User: The target is the ECF RNA polymerase sigma factor SigD from Aquisphaera, possibly just one domain of it. I also have a 73-residue starting minibinder.
Target sequence: MSRGEKEAEFSERLIRLQVQLFGYIYSLVRDMDDADDLYQQTCLALWKKIDEYDPARSFAAWAFGIARFEVSNFLRSRSRSKLYFSDELNLLLAEAHGEIDLGNVEDRLEAMNDCINKLRRRDQELLDACYRRSMRVAEVAQTWGRSSQSIHNSLKRLRQAIQECVRRTLSRESMA
Starting binder sequence: MDFDDLFFAYKIFVEIFIDDYDSDDEDELLEKLVKLAKDGDDDSKEELKELVKIFAKLNAIGFYIRQKRRRRR

Co-folded model of the target and the binder:
């Protein structure tokens, strides 16, 4: 593989892993500015080690290993008031973030949106109040002249209907 | 899909597909994970693994949504 091809593949794989890698770093430092700095430092470290990168091996495992090293160095030198993360938890967080399939998430969120758009207008308005505008059920109940129990029952039915609609939608796509 | 629609779908997605987590505060879940990892017995270790998977999905999906917003610049 030529150097240019190796650099292009590296960049593509890193971009695809960005959300998982950043998420892992953020889970350990819980400060967006520190996480952004560490993400940039991790990307630089990965780039400096591009000759050690083997495209036939797990890029994610390699990248998370370097990120774990960078975060550990940061935590040793800077924070003493942050949560203490055991080696076991650190590894579990890295593994879980590395295994997330964000392509699947986008498909599920798109199917979800389509299913919501098929609901009756009043049902869409109820979901909008609760989830887009983040109104508490008591506030919605007062505004709509309904009991809180009635609103809860409606939300339960809507969530079940959406879940089933999404299941059917994704099943049709996989059968194609 | 714009950011507000995606975030709307995300909130409903969490309610439907990530059962048994009723807090919207990721920091609170993370504190529970730290506690379970520190002093958990064997039964708590299985709970830890389940909660870590839930946390990772919430954390990564939330960041994915925020990145989609930035890419619209």
């Amino acid at each position: 593989m030529s150097r240019g091809e190796k650099e292009a593949e590296f960049s593509e794989r890193l971009i695809r892993l960005q959300v998982q890698l950043f998420g892992y770093i953020y889970s350990l430092v819980r400060d967006m500015d520190d996480a952004d700095d560490l993400y940039q430092q991790t990307c630089l470290a990965l780039w400096k080690k591009i000759d050690e990168y083997d495209p036939a091996r797990s890029f994610a495992a390699w990248a998370f290993g370097i990120a774990r090293f960078e975060v550990s160095n940061f935590l040793r030198s800077r924070s003493r008031s942050k949560l203490y993360f055991s080696d076991e938890l650190n590894l579990l967080l890295a593994e879980a973030h590395g295994e997330i399939d964000l392509g699947n998430v986008e498909d599920r969120l798109e199917a979800m949106n389509d299913c919501i758009n098929k609901l009756r207008r009043r049902d869409q308005e109820l979901l909008d109040a609760c989830y887009r505008r983040s109104m508490r059920v008591a506030e919605v109940a007062q505004t709509w002249g309904r009991s809180s129990q009635s609103i809860h029952n409606s939300l339960k039915r809507l969530r079940q209907a959406i879940q089933e609609c999404v299941r059917r939608t994704l099943s049709r796509e996989s059968m194609a | 899909m714009d950011f507000d629609d995606l975030f709307f779908a995300y909130k409903i997605f969490v309610e439907i597909f990530i059962d048994d987590y009723d807090s919207d505060d990721e920091d609170e879940l993370l504190e529970k994970l730290v506690k379970l990892a520190k002093d958990g017995d064997d039964d708590s270790k299985e709970e830890l693994k389940e909660l870590v998977k839930i946390f990772a999905k919430l954390n990564a999906i939330g960041f994915y949504i925020r990145q989609k917003r930035r890419r619209r610049r």
How does this binder sit on the target?

Advisor: It lies across the target as three helices. In helix 1, the binder's Phe8 and Ile12 rest against a greasy patch that includes the target's Ile116, Leu127 and Tyr131, while binder Asp5 forms a salt bridge with target Arg132. In helix 2, binder Leu30 and Val34 meet the target's Leu83 and Phe85, and binder Asp27 pairs with target Arg30. Helix 3 runs along the target's Leu92, Leu93, Ala96 and His97, then reaches Val19, Phe22 and Glu106. So the site is largely hydrophobic, with charged residues around it, many of them arginines. Every structure and every outcome we discuss is a prediction model's opinion of the interface, not a laboratory measurement.

User: Start with helix 3, where binder Phe63 touches the target's Val19 and Phe22. What does phenylalanine 63 to alanine do?

Advisor: This replacement is predicted to improve binding, so it is carried forward. Ala63 still touches target Phe22 and now meets Tyr26, though it gives up Val19. Nearby, binder Asn59 reaches target Ser27, and binder Arg70 gains a salt bridge with target Asp33. A small side chain seems to be enough here, perhaps because it leaves room for its neighbours.

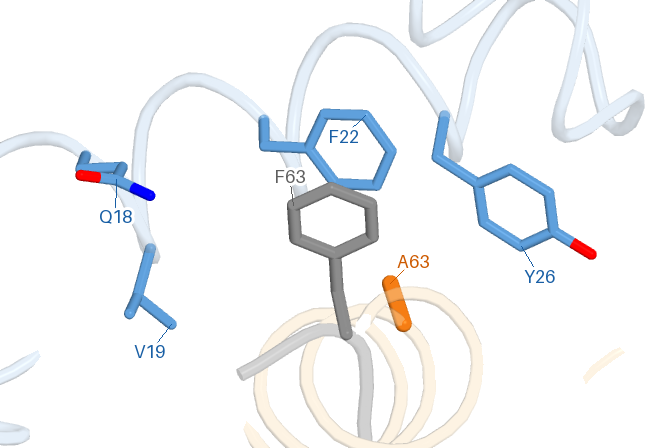
Binder phenylalanine 63 to alanine, with the old side chain in gray, the new one in orange and the target's Gln18, Val19, Phe22 and Tyr26 in blue. These views use one predicted model apiece and draw its polar contacts as dashes; a bond that most other predictions lack is treated as absent in the text.

User: From that design, take three replacements together: leucine 30 to phenylalanine in helix 2, and lysine 57 to glutamate and alanine 60 to valine in helix 3.

Advisor: Together they are predicted to improve binding again, and all three join the best design so far. Phe30 contacts the target's Leu28 and Leu83, where Leu30 had touched Arg30, Leu83 and Phe85. Glu57 forms a salt bridge with target Arg108, and Val60 settles against Gln20, His97 and Ile100. Binder Asn59 loses hydrogen bonds to Gly23 and His97. The new opposite-charge pair probably helps, but the step can't divide the credit among the three.

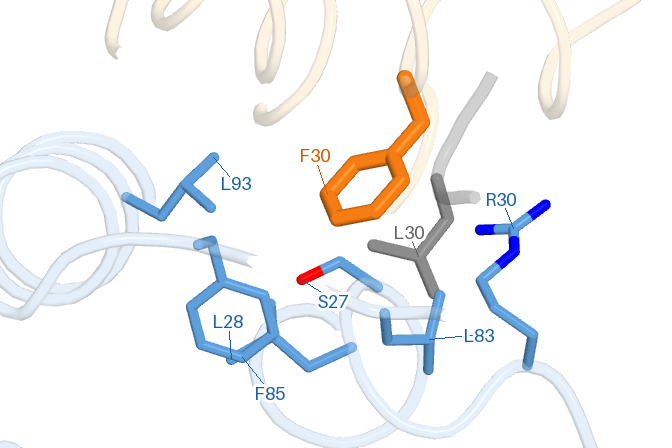
Binder leucine 30 to phenylalanine, near the target's Ser27, Leu28, Arg30, Leu83, Phe85 and Leu93.

User: Next, glutamate 15 to aspartate and aspartate 19 to glutamate in helix 1, with alanine 56 to leucine in helix 3. The first two keep their charge. How does the set fare?

Advisor: Badly: it is predicted to impair binding by a wide margin, and the best design so far stays as it was. Asp15 still touches target Tyr131 and adds a hydrogen bond to it, and Glu19 keeps the salt bridge with target Arg159. Leu56 also keeps its predecessor's neighbours, Ala96 and His97. However, three nearby binder residues, Asn59, Val60 and Ala63, each lose a target contact. The extra bulk at 56 may be crowding that stretch, though the three replacements were not separated.

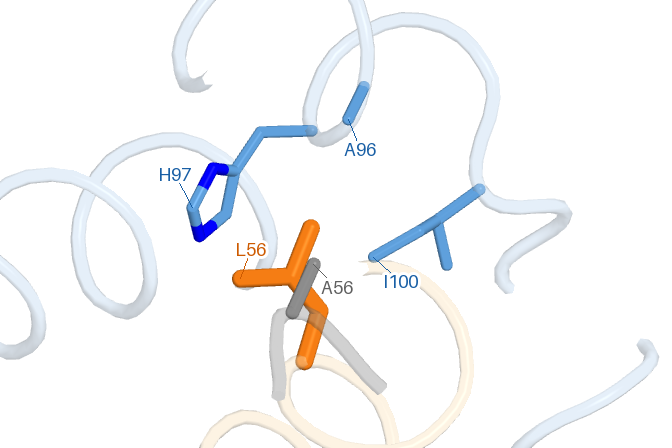
Binder alanine 56 to leucine, beside the target's Ala96, His97 and Ile100.

User: Try one replacement near the end of helix 3: lysine 68 to arginine.

Advisor: It is predicted to leave binding about unchanged, and it is not kept. Neither side chain has a lasting contact with the target, and both are positively charged, which probably explains why so little happens.

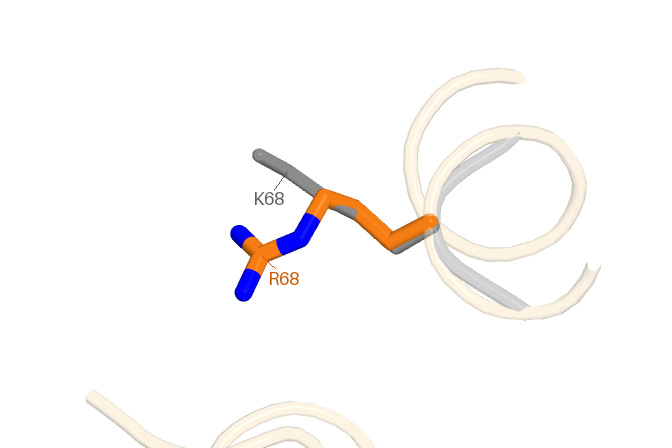
Binder lysine 68 to arginine, with no target residue close enough to be drawn.

User: Back in helix 1, what about phenylalanine 13 to arginine with aspartate 20 to leucine? Phe13 lies against target Arg108 and Met112, and Asp20 hydrogen-bonds to target Gln163.

Advisor: The pair is predicted to impair binding, so neither is adopted. Arg13 still touches Met112 but puts a second positive charge close to target Arg108. Leu20 cannot replace the hydrogen bond to Gln163 and finds no lasting contact of its own. Like charges repel, so Arg13 is a likely contributor, but the loss at 20 could matter as well.

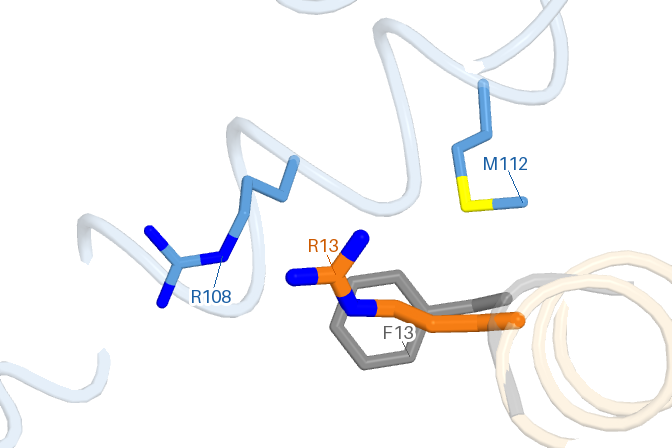
Binder phenylalanine 13 to arginine, beside the target's Arg108 and Met112.

User: Now three in helix 3: phenylalanine 55 to tyrosine, glutamine 67 to phenylalanine, and lysine 68 to arginine once more.

Advisor: Binding is predicted to stay about the same, and the best design so far is unchanged. That is surprising from the contacts alone. Tyr55 keeps Phe55's neighbours, Ser27 and Leu93, and its side chain adds hydrogen bonds to Ser27's backbone and to target Arg30. Phe67 extends from Val19 to Gln18 and Phe22 as well. Arg68 again touches nothing for long. The contacts don't show why these gains bring no net benefit.

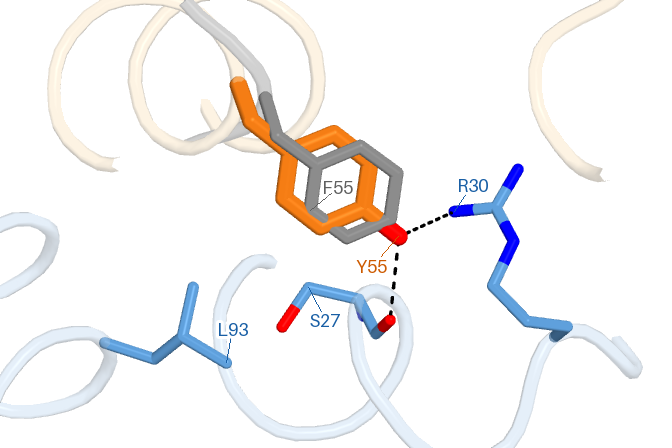
Binder phenylalanine 55 to tyrosine, near the target's Ser27, Arg30 and Leu93.

User: Consider phenylalanine 30 to tyrosine together with valine 60 to isoleucine. Both look like small changes.

Advisor: Small or not, they are predicted to impair binding severely, and both are dropped. Tyr30 leaves the target's Leu28 and Leu83 and touches Leu89 instead. Ile60 keeps all of Val60's contacts with Gln20, His97 and Ile100. The added polar group at 30 may suit this greasy spot poorly, but the contacts don't account for so large a drop.

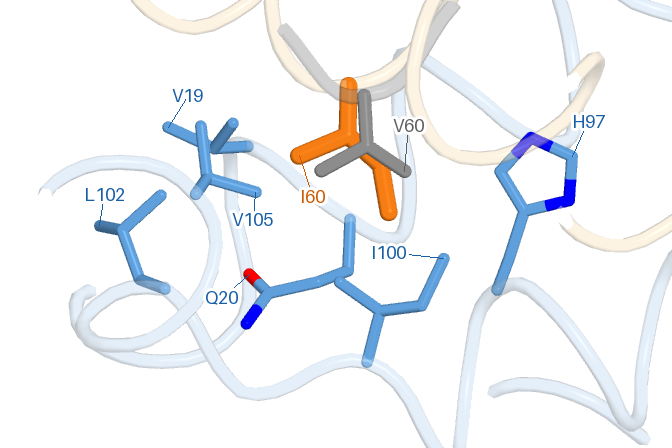
Binder valine 60 to isoleucine, near the target's Val19, Gln20, His97, Ile100, Leu102 and Val105.

User: What happens with leucine 48 to alanine and alanine 56 to valine? Leu48 touches target Leu92, and Ala56 sits on Ala96 and His97.

Advisor: This pair is predicted to impair binding strongly, and the best design so far stands. The model no longer places the binder with any confidence, so there are no new contacts to interpret. Cutting Leu48 back removes greasy surface facing Leu92, while Val56 adds bulk beside Ala96. Either could contribute, and the step cannot say which.

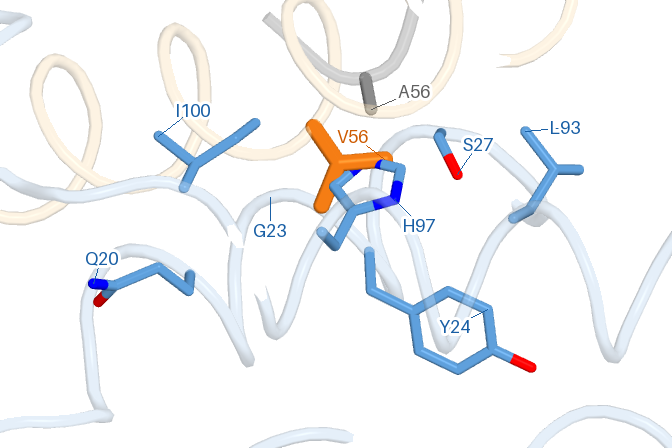
Binder alanine 56 to valine, laid onto the earlier design's pose, with the target's Gln20, Gly23, Tyr24, Ser27, Leu93, His97 and Ile100.

User: Then alanine 9 to methionine, phenylalanine 30 back to leucine, and valine 52 to tryptophan?

Advisor: Again binding is predicted to be greatly impaired, and none of the three is kept. No reliable placement comes out of the model, so the old contacts are the only guide. Ala9 sat lightly among target residues including Met112 and Ile116, Phe30 met Leu28 and Leu83, and Val52 met Leu92 and Leu93. Tryptophan is much larger than valine and may not fit at 52, but that remains a guess.

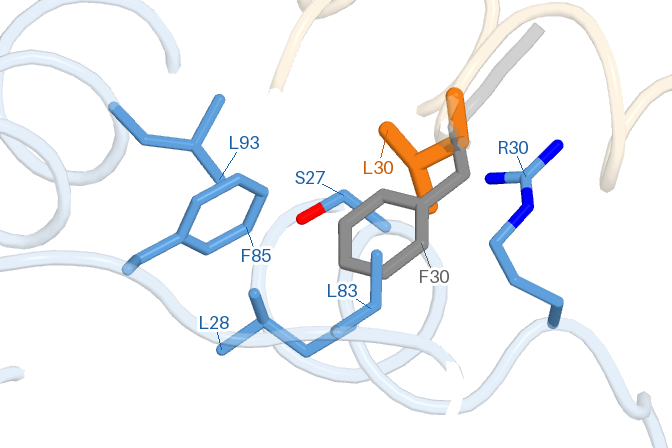
Binder phenylalanine 30 to leucine, near the target's Ser27, Leu28, Arg30, Leu83, Phe85 and Leu93.

User: Position 30 again, now phenylalanine to valine, combined with glutamate 15 to isoleucine.

Advisor: The combination is predicted to impair binding, less drastically than the previous step, and the best design so far remains. Ile15 still touches target Tyr131. Val30 gives up Leu28 and Leu83 and reaches only Phe85. Elsewhere, binder Asp27 loses its salt bridge with target Arg30, and Asp20 its hydrogen bond to Gln163. Valine's shorter side chain probably covers less of the greasy surface at 30, though the loss of negative charge at 15 may also count.

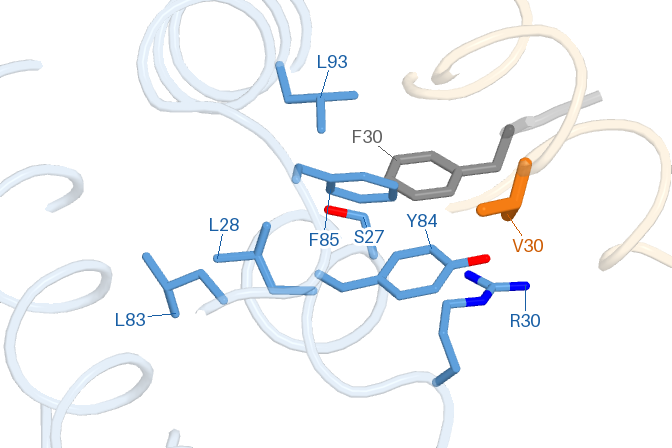
Binder phenylalanine 30 to valine, near the target's Ser27, Leu28, Arg30, Leu83, Tyr84, Phe85 and Leu93.

User: How about isoleucine 12 to valine, aspartate 27 to leucine and alanine 37 to glutamine?

Advisor: Those three are predicted to impair binding, so they are set aside. Val12 keeps the target's Ile116 and Tyr131 but loses Met112 and Leu127. Leu27 cannot form Asp27's salt bridge with target Arg30. Gln37 actually gains, with side-chain hydrogen bonds to the backbone of Tyr84 and Ser86. A lost charge pair and thinner greasy contact plausibly outweigh that gain, but the shares are unknown.

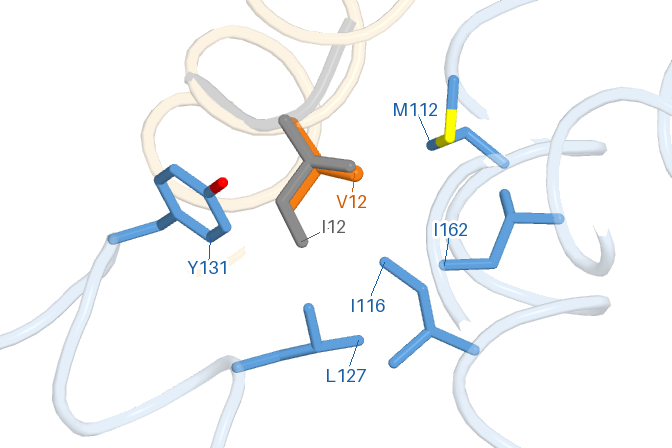
Binder isoleucine 12 to valine, near the target's Met112, Ile116, Leu127, Tyr131 and Ile162.

User: In helix 3, try valine 52 to leucine with arginine 66 to asparagine. Arg66 pairs with target Asp36.

Advisor: Here too binding is predicted to be impaired, and the best design so far doesn't change. Leu52 keeps Leu92 and Leu93 and adds Leu89, yet binder Leu48 loses its own contact with Leu92. Asn66 has no charge, so the salt bridge with Asp36 disappears, and its touch on Phe22 and Met32 is slight. The missing salt bridge is the clearest loss, although the replacement at 52 may contribute.

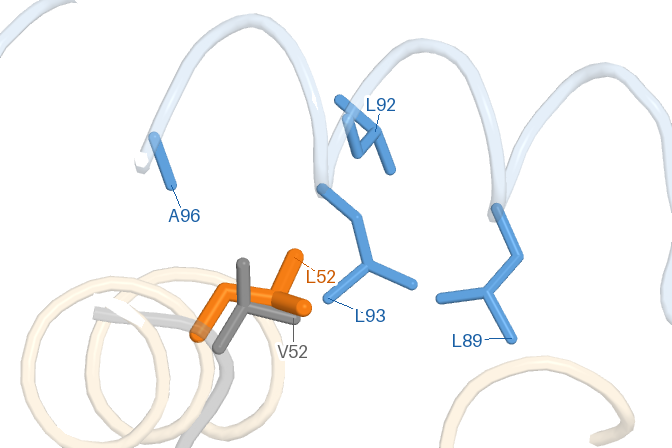
Binder valine 52 to leucine, near the target's Leu89, Leu92, Leu93 and Ala96.

User: Phenylalanine 55 to tyrosine comes back, this time with isoleucine 61 to threonine.

Advisor: This pair is predicted to improve binding, and both replacements are carried forward. As before, Tyr55 stays against Ser27 and Leu93 while hydrogen-bonding to Ser27's backbone and to Arg30. Thr61 keeps Ile61's contacts with the target's Val105 and Leu109. The added hydrogen bonds are a reasonable explanation, but the same tyrosine brought no net gain in its earlier set, so Thr61 may matter too.

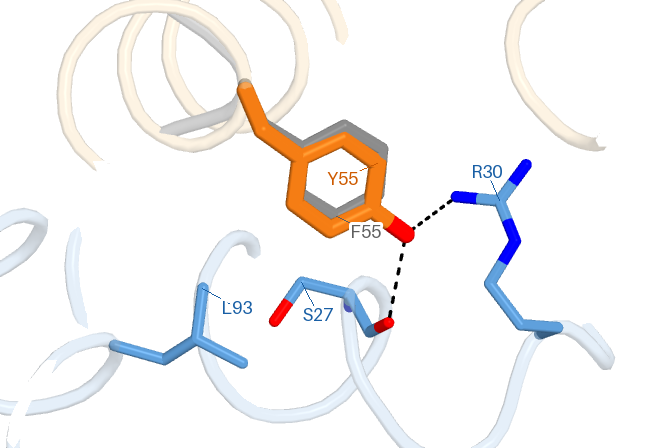
Binder phenylalanine 55 to tyrosine, in the set with threonine 61, near the target's Ser27, Arg30 and Leu93.

User: With Tyr55 and Thr61 in place, what do phenylalanine 17 to tyrosine and glutamine 67 to phenylalanine do?

Advisor: Very little: binding is predicted to hold about level, and neither is adopted. Tyr17 only grazes target Arg108. Phe67 spreads over Gln18, Val19, Phe22 and Tyr39, where Gln67 touched Val19 alone. Meanwhile, binder Glu15 loses its contact with target Arg159. More aromatic surface at 67 evidently doesn't guarantee a better prediction, and the contacts don't fully explain why.

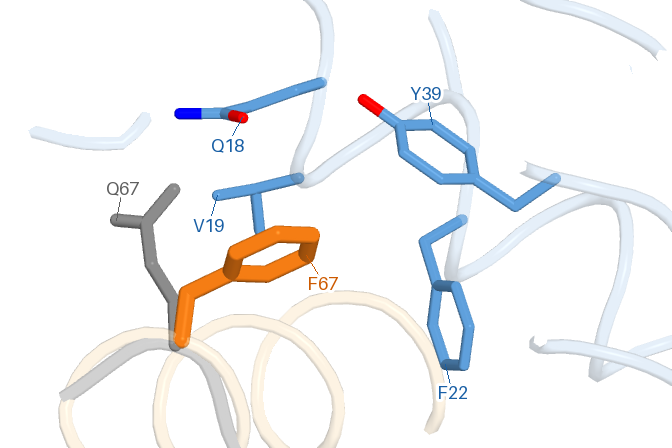
Binder glutamine 67 to phenylalanine, near the target's Gln18, Val19, Phe22 and Tyr39.

User: Next are lysine 53 to leucine, alanine 56 to leucine and asparagine 59 to histidine, all in helix 3.

Advisor: The set is predicted to impair binding heavily, and the best design so far is kept. Leu53 gains Ala96 and Glu99, and Leu56 reaches Tyr24, Leu93, Ala96 and Ile100. But His59 loses Asn59's hydrogen bond to target Arg30, and binder Val60 loses Gln20 and His97. More contacts at 53 and 56 don't rescue the design. Larger side chains may be disturbing the fit of their neighbours, though no single replacement is isolated.

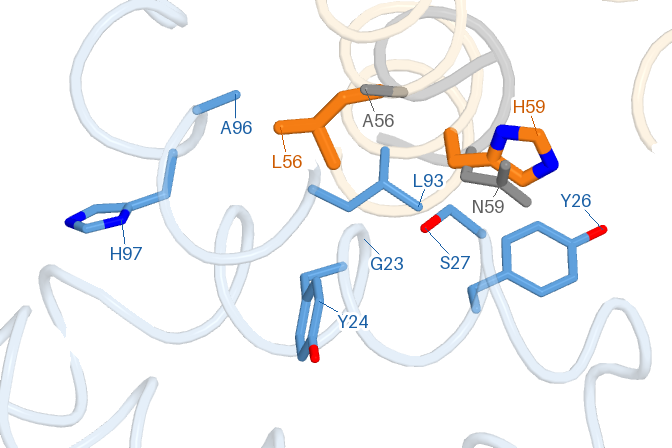
Binder alanine 56 to leucine and asparagine 59 to histidine, near the target's Gly23, Tyr24, Tyr26, Ser27, Leu93, Ala96 and His97.

User: What about alanine 9 to methionine, tyrosine 64 to lysine and arginine 66 to histidine?

Advisor: Binding is predicted to be impaired by a large margin, and all three are rejected. Met9 gains Met112 and Asn113, but binder Met1 and Leu6 lose contacts nearby. Lys64 makes a salt bridge with target Glu106 but gives up Tyr64's contacts with Val105 and Leu109. His66 keeps only a hydrogen bond to Asp36 where Arg66 had a salt bridge. Tyr64 offers both an aromatic ring and a polar group, a mix lysine lacks, which may be part of the loss.

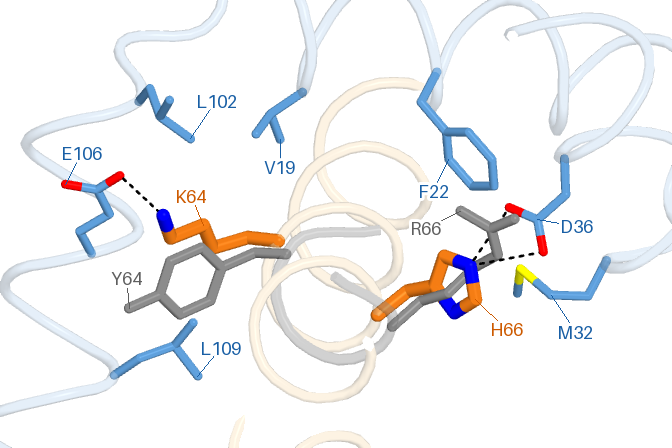
Binder tyrosine 64 to lysine and arginine 66 to histidine, near the target's Val19, Phe22, Met32, Asp36, Leu102, Glu106 and Leu109.

User: And glycine 62 to alanine, on its own?

Advisor: It is predicted to leave binding essentially unchanged, so the best design so far keeps Gly62. Neither residue has a lasting target contact, which fits the small effect. Binder Glu26 does lose its salt bridge with target Arg30, far from the replacement, and the contacts at 62 don't explain that.

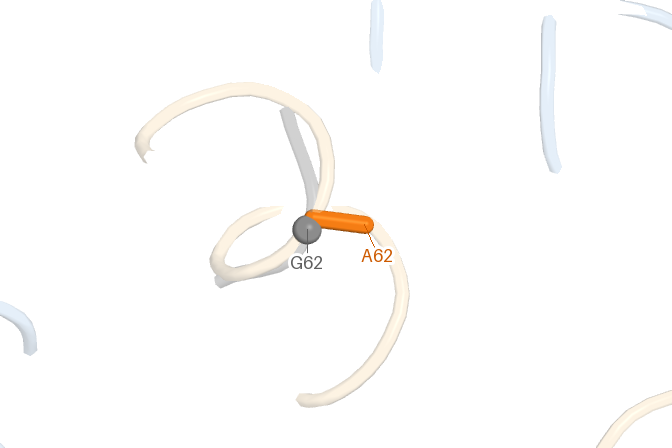
Binder glycine 62 to alanine, with no target residue close enough to be drawn.

User: Now phenylalanine 8 to tyrosine, glutamate 15 to proline and valine 52 to glutamine.

Advisor: Together they are predicted to impair binding severely, and none is kept. The whole binder shifts on the target. Tyr8 keeps most of Phe8's contacts but loses Asp128, Pro15 has only a faint touch on Gln163, and Gln52 swaps Leu92 and Leu93 for Phe85. Proline fits poorly inside a helix, so it is a plausible culprit, but polar Gln52 at a greasy spot could also contribute.

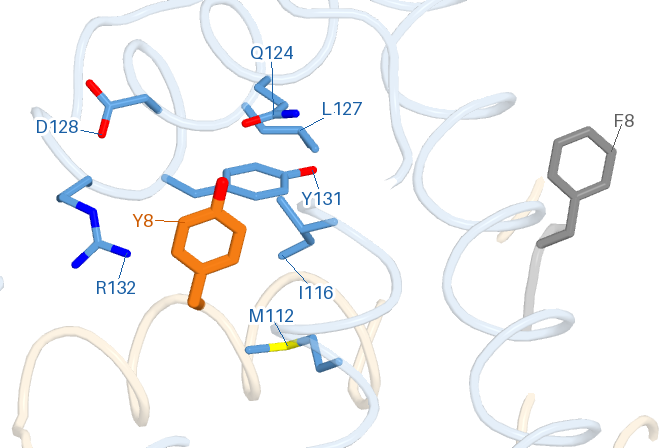
Binder phenylalanine 8 to tyrosine, with the old binder laid onto the new pose, near the target's Met112, Ile116, Gln124, Leu127, Asp128, Tyr131 and Arg132.

User: Which design comes out best overall, and what separates it from the start?

Advisor: The best is the one carrying Phe30, Tyr55, Glu57, Val60, Thr61 and Ala63. It is predicted to bind far better than the starting design, with a confidently modelled interface.
Best binder sequence: MDFDDLFFAYKIFVEIFIDDYDSDDEDELFEKLVKLAKDGDDDSKEELKELVKIYAELNVTGAYIRQKRRRRR

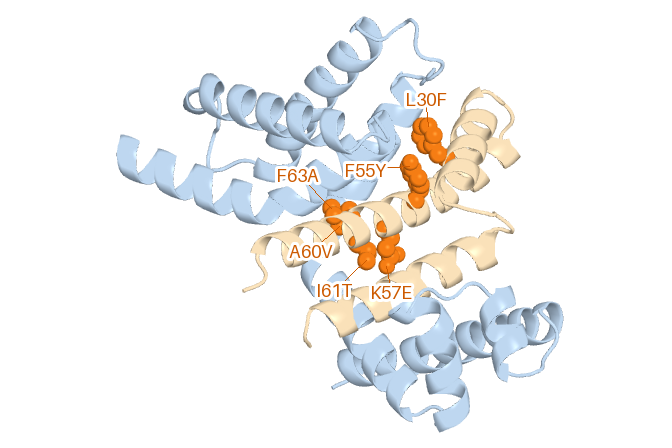
The whole complex, with the target in pale blue, the binder in pale orange and the side chains that differ from the start as orange spheres.

User: So what does this target want from a binder?

Advisor: The predictions favor greasy side chains over the target's hydrophobic patches, each of a suitable size. In helix 1, Phe8 and Ile12 cover Ile116, Leu127 and Tyr131. In helix 2, phenylalanine at 30 is favored: tyrosine, leucine and valine there all came in sets predicted to do worse. In helix 3, Leu48 and Val52 face Leu92, and every set that changed either one lost ground.

Small residues matter too. Alanine at 63 has the clearest support, because it was tested alone. Alanine at 56 looks worth keeping, since each set with leucine or valine there was predicted to do much worse, though never in isolation.

Around the greasy surface, the predictions favor negative binder charges facing the target's arginines: Asp5 to Arg132, Asp19 to Arg159, Asp27 to Arg30 and Glu57 to Arg108. Where the target is acidic, Arg66 suits Asp36, and Tyr64 suits Glu106 with its greasy neighbours. Tyr55 is promising for its hydrogen bonds, but its benefit was never isolated.

What to avoid is a positive charge at 13 near Arg108, proline at 15 within helix 1, and extra bulk at 56, with the caution that each was tested alongside other changes. Positions 62 and 68 tolerate the single replacements tried, and larger contacts at 67 bring no clear gain. A longer contact list alone is not a reliable sign of a better design.